# Substitutions in a nanobody against an OBG-type G domain

The surface covered by this nanobody consists of a stretch of β-strand with helices on either side and short loops joining them. It belongs to an OBG-type G domain-containing protein from the Microgenomates group. All structures and outcomes here come from computation rather than measurement, and real binding may differ.

Target sequence: MPHVEKTEILIHCIDAAAENPKKIYETVRNEFKQFNPLLLNKLEIILITKTDLVSEKKLKEIIPILKKIKKEVLTYSLYNQESIAVLKQKIKDSLKAKA

Starting nanobody: QVQLQESGGGLVQAGGSLRLSCAASERDDDIDYMGWFRQAPGREREFLAQINWRTGSTYYAESVKDRTTISRDNAKNTVYLEMNNLNADDTGIYFCAASLVYTPGDERAYLYWGQGTQVTVSS

In silico complex, binder last:
């Protein structure tokens, strides 16, 4: 947790296969609140991971659920080289907007 | 239900430019991103560009970023794709698509797709 306190952006990873992704998200947010409420004010990105391991149907189910949280949502897969470049660019753009 | 319609395709001379339009039938408040893809005959669909409706922020595929511009006109619910210095490899069907998430190259994350518009580049 010490490294999280120095972070400009929180990247919240949620596995694409998660059965209850909103509950997983809320559990982690509650832990941040209890540890250090200032973490809740940082810019947050929700990263749906391992998207290559789930069906298109599952992916289309999880995306709207997480989008309702009203944070920026990205998909990510280690087998998609573009997804690394996309994440890097999004982080750069988010840091410019904060500045 | 949002419907997307591409226009502006056709025959273009090599070295020329294209300007495609994608009109959305209505605004869906949950859709944040619009993107352009293309598909040459016998090839996989290729990501070209994405724009955020709200902010205007853009993302381009490396292979085309030096000659491609995506833009928007929110009053018309329309996004545009401009590409310069066309060559025969640019021939294909160009698709507009809409997504809830920032994932430009992952076509599985795009929920709505247009029917496509043909662009043919002649020498």
């Amino acid at each position: 947790m010490p490294h999280v306190e120095k972070t400009e952006i929180l990247i919240h990873c949620i596995d694409a296969a998660a059965e209850n992704p909103k509950k997983i998200y809320e559990t982690v947010r509650n832990e941040f609140k209890q540890f250090n409420p200032l973490l809740l004010n940082k810019l947050e990105i929700i990263l749906i991971t391992k998207t290559d391991l789930v069906s298109e149907k599952k992916l289309k189910e999880i995306i709207p659920i997480l989008k309702k949280i009203k944070k920026e949502v990205l998909t990510y897969s280690l087998y998609n080289q573009e997804s690394i470049a996309v994440l890097k660019q999004k982080i750069k753009d988010s840091l410019k907007a904060k500045a | 239900q949002v419907q997307l319609q591409e226009s502006g395709g056709g025959l273009v001379q090599a070295g020329g430019s294209l300007r495609l339009s994608c009109a959305a039938s209505e605004r869906d408040d949950d859709i944040d991103y619009m993107g352009w893809f293309r598909q040459a005959p016998g090839r996989e669909r290729e990501f070209l560009a994405q724009i955020n409706w709200r902010t205007g922020s853009t993302y381009y595929a490396e292979s085309v970023k030096d000659r491609t511009t995506i833009s928007r006109d929110n009053a018309k619910n329309t996004v545009y794709l401009e590409m310069n210095n066309l060559n025969a490899d640019d021939t294909g069907i160009y698709f507009c698509a809409a997504s809830l998430v920032y994932t430009p190259g992952d076509e599985r994350a795009y929920l709505y797709w247009g029917q496509g518009t043909q662009v043919t580049v002649s020498s």

Residues are numbered sequentially along each chain, without an antibody numbering scheme. Each round modifies the running best, initially the starting nanobody, and is compared with it.

## Round 1

The substitutions p.Ala109Gly + p.Tyr110Phe lie in the binder's CDR3 loop. The starting design has no reliable placement on the target, so neither old residue has known contacts.

The pair yields a binder predicted to grip the target less firmly, and it is dropped. The variant cannot be placed reliably either, leaving no contacts to explain the decline.

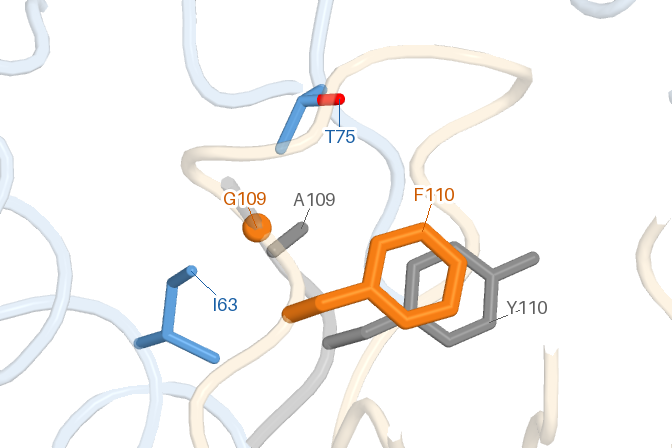
Binder substitutions p.Ala109Gly + p.Tyr110Phe with target Ile63 and Thr75; old side chains are gray, new ones orange and target residues blue. Dashes in these pictures mark polar contacts in a single prediction; only those that persist from model to model count as bonds in the text.

## Round 2

Also in CDR3, p.Tyr102Trp + p.Pro104Leu replaces two more residues whose contacts are unknown.

The variant probably binds better, according to the prediction, and becomes the running best. A defined complex now appears. Binder Trp102 forms backbone-to-backbone hydrogen bonds with target Val73 and Thr75, while packing against Leu74, Val86, Leu87 and Lys90. Binder Leu104 rests against target Tyr76, Glu82 and Val86. The loop seems to pair with the strand and bury greasy side chains between strand and helix, though neither substitution can be credited separately.

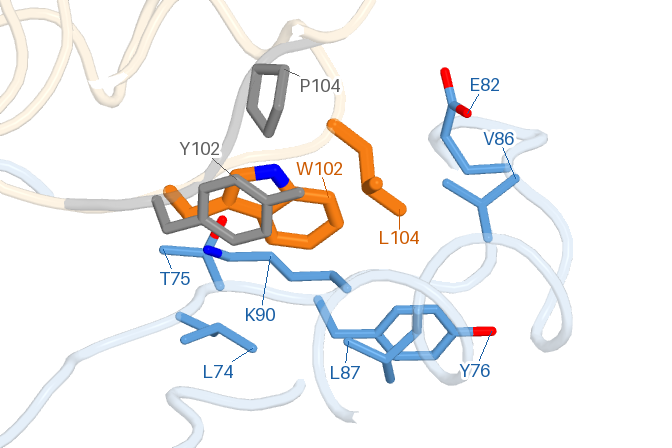
Binder p.Tyr102Trp + p.Pro104Leu with target Leu74, Thr75, Tyr76, Val86, Leu87 and Lys90.

## Round 3

Next comes p.Asp30Gly + p.Asp32Tyr + p.Arg108Lys + p.Tyr110His. In CDR1, binder Asp30 and Asp32 form salt bridges with target Lys70 and Lys67, respectively. In CDR3, Arg108 hydrogen-bonds to the target backbone at Thr51 and Val54 and lies against Glu56 and Leu59. Binder Tyr110 only grazes target Lys60.

The variant is predicted to lose much of its affinity and is discarded. It has no dependable binding mode. Removing both acids and arginine's branched hydrogen-bond donor is a plausible cause, but the effects cannot be separated.

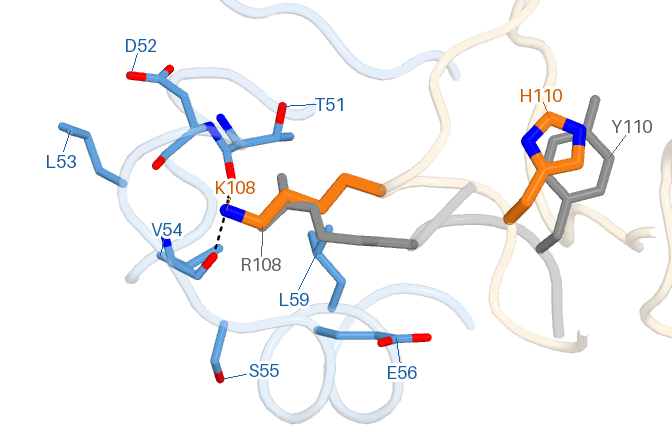
Binder p.Arg108Lys + p.Tyr110His with target Thr51, Val54, Glu56 and Leu59.

## Round 4

In p.Tyr33Thr + p.Leu104Pro, the binder gives up a CDR1 tyrosine that hydrogen-bonds to target Glu72 and Lys90, and the leucine lying against target Tyr76, Glu82 and Val86.

The predicted outcome is a large loss of affinity, so the running best stays. The complex becomes uncertain even with binder Trp102 present. Threonine probably falls short of tyrosine's partners, and proline may restrict the loop while covering less surface.

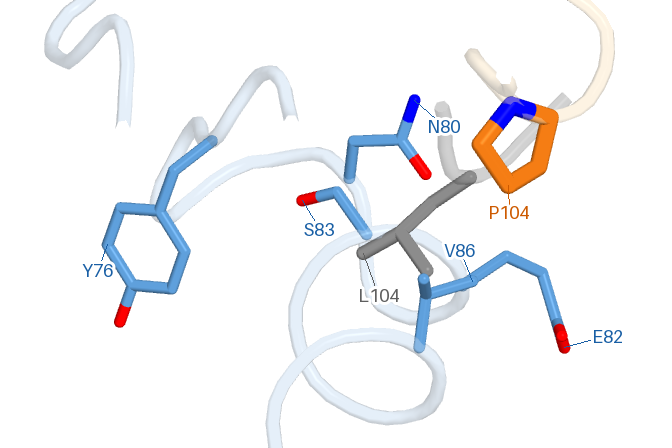
Binder p.Leu104Pro with target Tyr76, Glu82 and Val86.

## Round 5

The single substitution p.Leu100Phe alters a CDR3 residue that packs against target Ile63, Pro64 and Lys67, and whose backbone hydrogen-bonds to that lysine.

The prediction classes this mutant as strongly affinity-reducing, and it is rejected. No convincing placement remains. Both side chains are hydrophobic, so shape is the likely issue: a rigid ring may fit poorly against this helix while the binder keeps its present orientation.

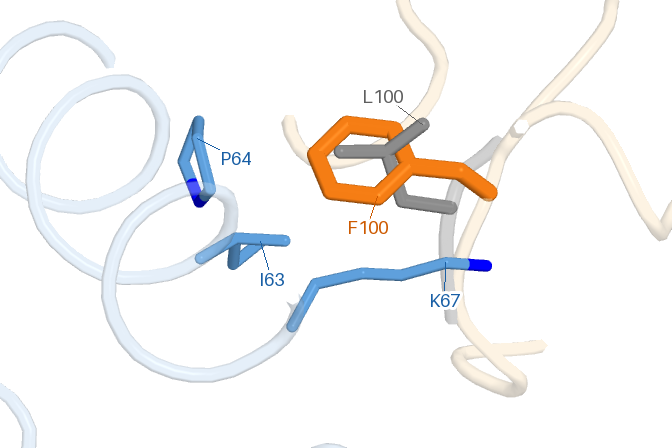
Binder p.Leu100Phe with target Ile63, Pro64 and Lys67.

## Round 6

This round combines p.Tyr59Ile + p.Leu100Met + p.Leu104Val + p.Tyr110Met. Binder Tyr59, in CDR2, hydrogen-bonds to target Glu82 and touches Val86. The binder's Leu100, Leu104 and Tyr110 have the contacts described above.

The combination yields a binder expected to grip about as firmly as the running best, which is retained. Binder Met100 preserves leucine's contacts, suggesting that a flexible chain fits there. Binder Ile59 trades the hydrogen bond for packing on target Lys90, Val104 no longer reaches target Tyr76, and Met110 gains a backbone hydrogen bond to target Lys60. Gains and losses may cancel.

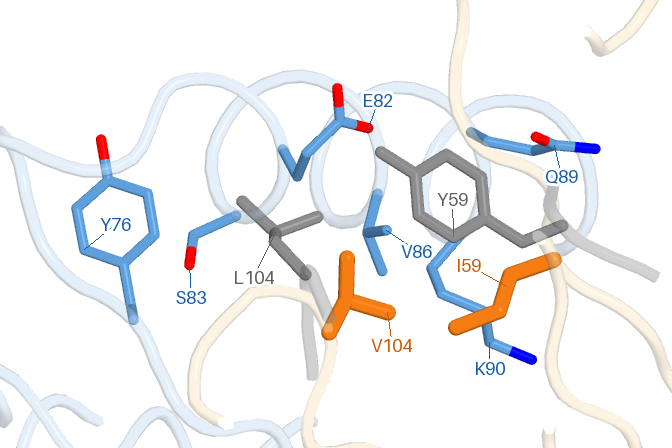
Binder p.Leu104Val + p.Tyr59Ile with target Tyr76, Glu82, Val86 and Lys90.

## Round 7

With p.Leu104Met, the only change is to the binder leucine touching target Tyr76, Glu82 and Val86.

This variant is modelled as probably binding better and becomes the running best. Methionine keeps target Tyr76 and Val86 and meets Ser83 in place of Glu82. Its longer, unbranched chain may settle more comfortably between strand and helix, enough to outweigh a lost hydrogen bond from binder Thr103 to target Thr75.

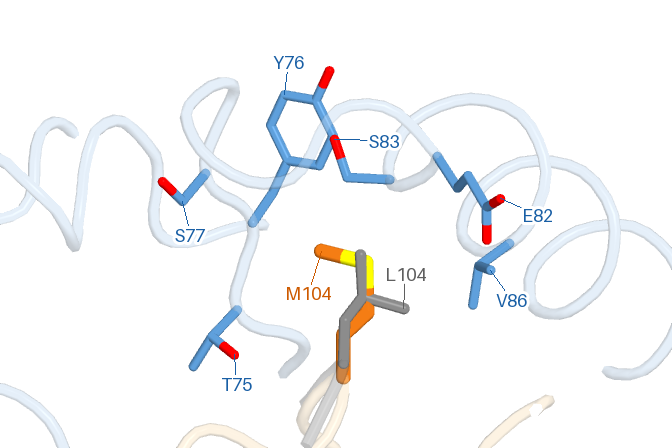
Binder p.Leu104Met with target Tyr76, Glu82, Ser83 and Val86.

## Round 8

The substitution p.Asp32His replaces the CDR1 aspartate that forms a salt bridge with target Lys67.

The variant loses a great deal of predicted affinity and is set aside. Its position on the target is no longer well defined. Histidine is bulkier and carries no negative charge, so this isolated change suggests that the lysine needs a small acidic partner.

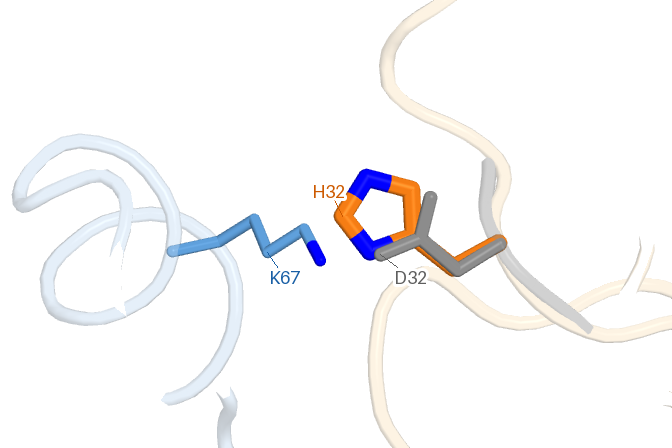
Binder p.Asp32His with target Lys67, the variant laid onto the earlier design's pose.

## Round 9

The pair p.Asp32Glu + p.Asp106Gln alters that same salt-bridging aspartate and a CDR3 aspartate that merely brushes target Thr51 and Leu59.

The computed outcome is a loss of affinity, and the running best stands. The binder shifts, leaving its Gln106 in slight contact with target Glu82 and Val86. Binder Glu32 still pairs with target Lys67 but also approaches the like-charged Glu72. Binder Asp30 switches from target Lys70 to Lys68, and Leu100 stops packing on target Lys67. The longer acid may invite repulsion, although either substitution could drive the shift.

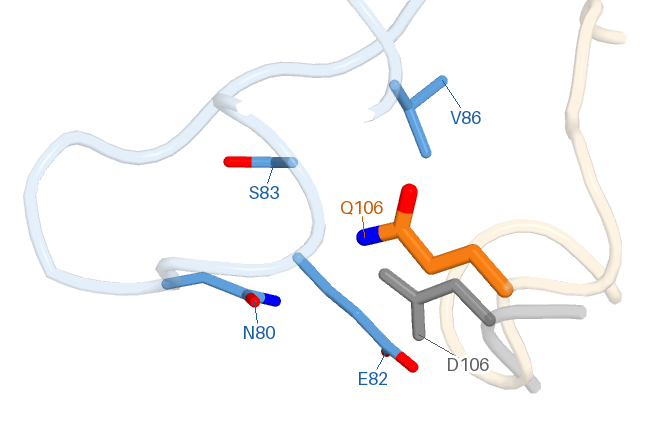
Binder p.Asp106Gln with target Glu82 and Val86, the old binder laid onto the new pose.

## Round 10

The substitution p.Leu100Tyr returns to the binder leucine seated against target Ile63, Pro64 and Lys67.

This mutant is predicted to be strongly affinity-reducing and is not kept. As with phenylalanine, no reliable complex emerges. An aromatic ring again seems ill suited to this seat, and adding a hydroxyl does not help.

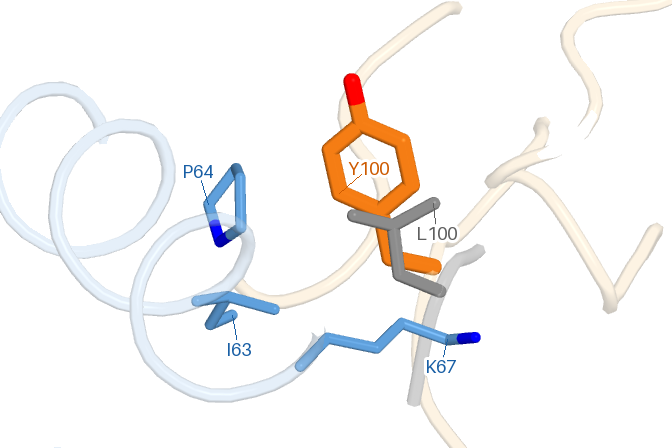
Binder p.Leu100Tyr with target Ile63, Pro64 and Lys67.

## Round 11

In p.Tyr33Asn + p.Leu100His, that leucine changes together with binder Tyr33, which now hydrogen-bonds to target Lys90.

The pair yields a binder predicted to grip far less firmly than the running best, and it is dropped. Its placement is unresolved. Asparagine may be too short to reach the lysine, while histidine puts a polar ring on a largely nonpolar patch. Either could account for the loss.

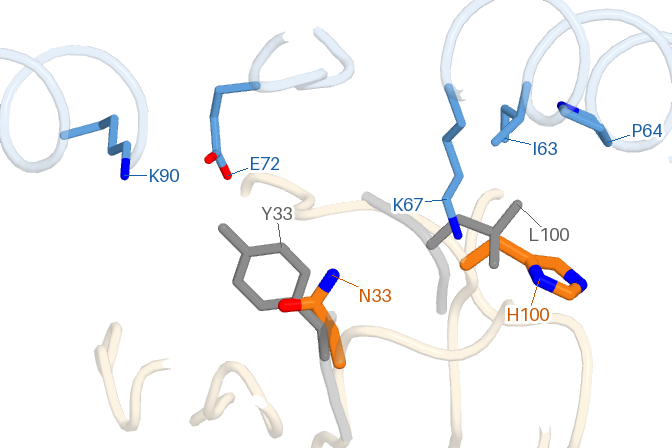
Binder p.Leu100His + p.Tyr33Asn with target Ile63, Pro64, Lys67, Glu72 and Lys90.

## Round 12

The pair p.Asp30Gln + p.Ser57Glu changes the CDR1 aspartate paired with target Lys70 and a CDR2 serine with no lasting target contact.

The variant probably binds better, as modelled, and becomes the running best. Binder Gln30 gives up the salt bridge and only skims target Lys67 and Lys68. Binder Glu57 packs against target Lys90 and forms a salt bridge with it, despite the like-charged Asp93 nearby. This new pairing is the likelier source of the gain, though it is not tested alone.

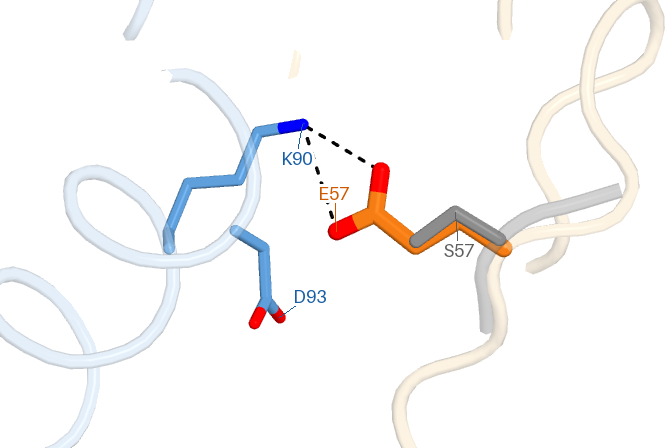
Binder p.Ser57Glu with target Lys90 and Asp93.

## Round 13

Here the substitutions are p.Gln30Glu + p.Tyr33Trp + p.Leu100Phe + p.Arg108Ser. Binder Gln30 skims target Lys67 and Lys68, Tyr33 bonds to target Lys90, Leu100 sits on the helix at target Ile63, and Arg108 holds the target backbone at Thr51 and Val54.

The variant is predicted to keep roughly the same affinity and is not adopted. The binder repositions. Its Glu30 contacts target Lys67, its Ser108 hydrogen-bonds to target Asn80, its Trp33 has no stable partner, and its Glu57 loses the salt bridge. Binder Phe100 retains the backbone bond to target Lys67 but none of leucine's packing. The ring is apparently tolerated here because the new arrangement takes it off leucine's seat.

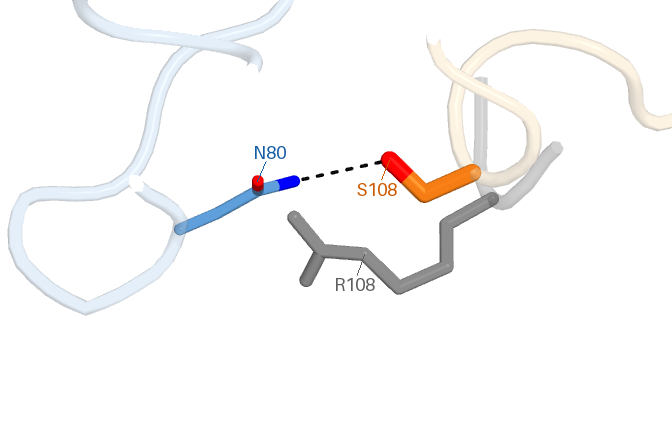
Binder p.Arg108Ser with target Asn80, the old binder laid onto the new pose.

## Round 14

Within CDR3, p.Met104Leu + p.Ala109Ile replaces the methionine against target Tyr76, Ser83 and Val86, and an alanine that hardly reaches target Leu59 and Ile63.

The predicted outcome is essentially no change in affinity, so the running best remains. Binder Leu104 touches the same residues as methionine, while Ile109 packs against target Thr51, Leu59, Ile63 and Thr75. Given round 7, a benefit from isoleucine may be offset by giving up methionine.

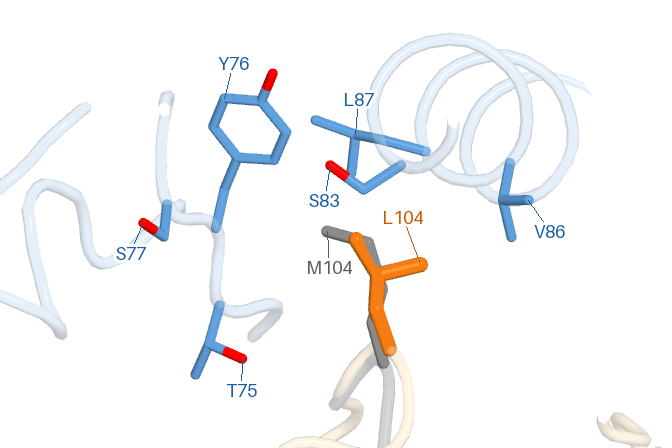
Binder p.Met104Leu with target Tyr76, Ser83 and Val86.

## Round 15

The substitution p.Trp102Gln replaces the binder tryptophan that packs against target Leu74, Val86 and Lys90 while its backbone pairs with Val73 and Thr75.

The mutant is computed to be severely affinity-reducing and is rejected. The defined complex disappears. Glutamine could make the same backbone bonds, so the broad nonpolar ring is probably what holds this segment in place.

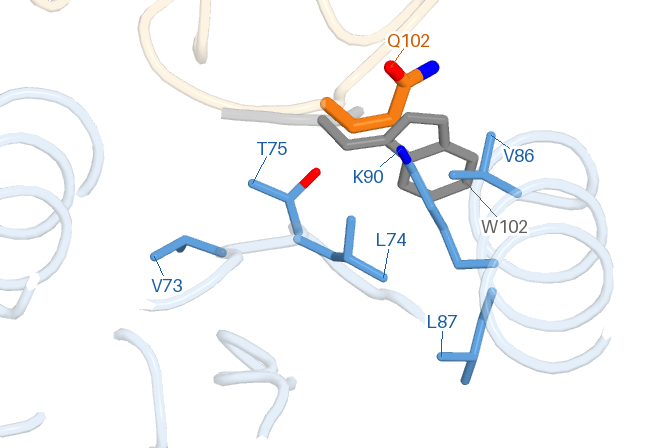
Binder p.Trp102Gln with target Val73, Leu74, Thr75, Val86 and Lys90.

## Round 16

This round applies p.Gln30Asp + p.Arg54Asn + p.Ala109Ile + p.Leu111Gln. Binder Gln30 and Ala109 make only the glancing contacts noted earlier, Arg54 in CDR2 has no consistent partner, and Leu111 in CDR3 lies against target Lys60.

The combination yields a binder predicted to grip more firmly than the running best, and it is carried forward. Binder Asp30 restores the salt bridge with target Lys70. Binder Ile109 again packs against target Thr51, Leu59, Ile63 and Thr75, while the retained Met104 now reaches target Leu87. Binder Asn54 remains without a partner, and Gln111 just brushes target Ile63. The salt bridge and fuller packing are plausible contributors, but neither is isolated.

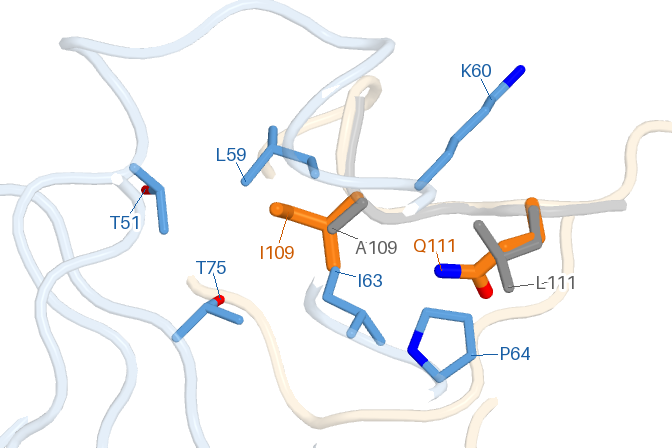
Binder p.Ala109Ile + p.Leu111Gln with target Thr51, Leu59, Lys60, Ile63 and Thr75.

## The best design and what the target wants

The round 16 variant is the best overall, with a confidently modelled interface and far stronger predicted binding than the start. It carries p.Arg54Asn + p.Ser57Glu + p.Tyr102Trp + p.Pro104Met + p.Ala109Ile + p.Leu111Gln.

Final nanobody: QVQLQESGGGLVQAGGSLRLSCAASERDDDIDYMGWFRQAPGREREFLAQINWNTGETYYAESVKDRTTISRDNAKNTVYLEMNNLNADDTGIYFCAASLVWTMGDERIYQYWGQGTQVTVSS

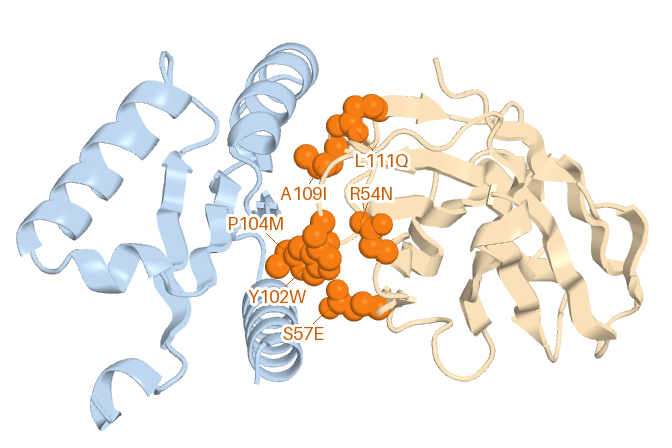
The whole final complex, with the target pale blue, the binder pale orange and side chains that differ from the start as orange spheres.

The predictions favor a CDR3 that pairs with the target strand at Val73 and Thr75 and lays hydrophobic side chains on both sides of it. On one side, the binder needs tryptophan at 102 and does best with methionine at 104. On the other, leucine at 100 and isoleucine at 109 cover the helix around target Ile63, with Arg108 bonding to the nearby target backbone.

Around this core, the predictions favor acids facing the target's lysines: binder Asp32 with Lys67, Glu57 with Lys90 and, less critically, Asp30 with Lys70. The evidence is firmest for binder positions 32, 100, 102 and 104, where single substitutions are tested.

In this binding mode, the predictions argue against rings at binder position 100, a polar replacement for Trp102, and loss of the charge at 32. On evidence from combined changes only, they also discourage lengthening that acid, shrinking Tyr33 or putting proline at 104.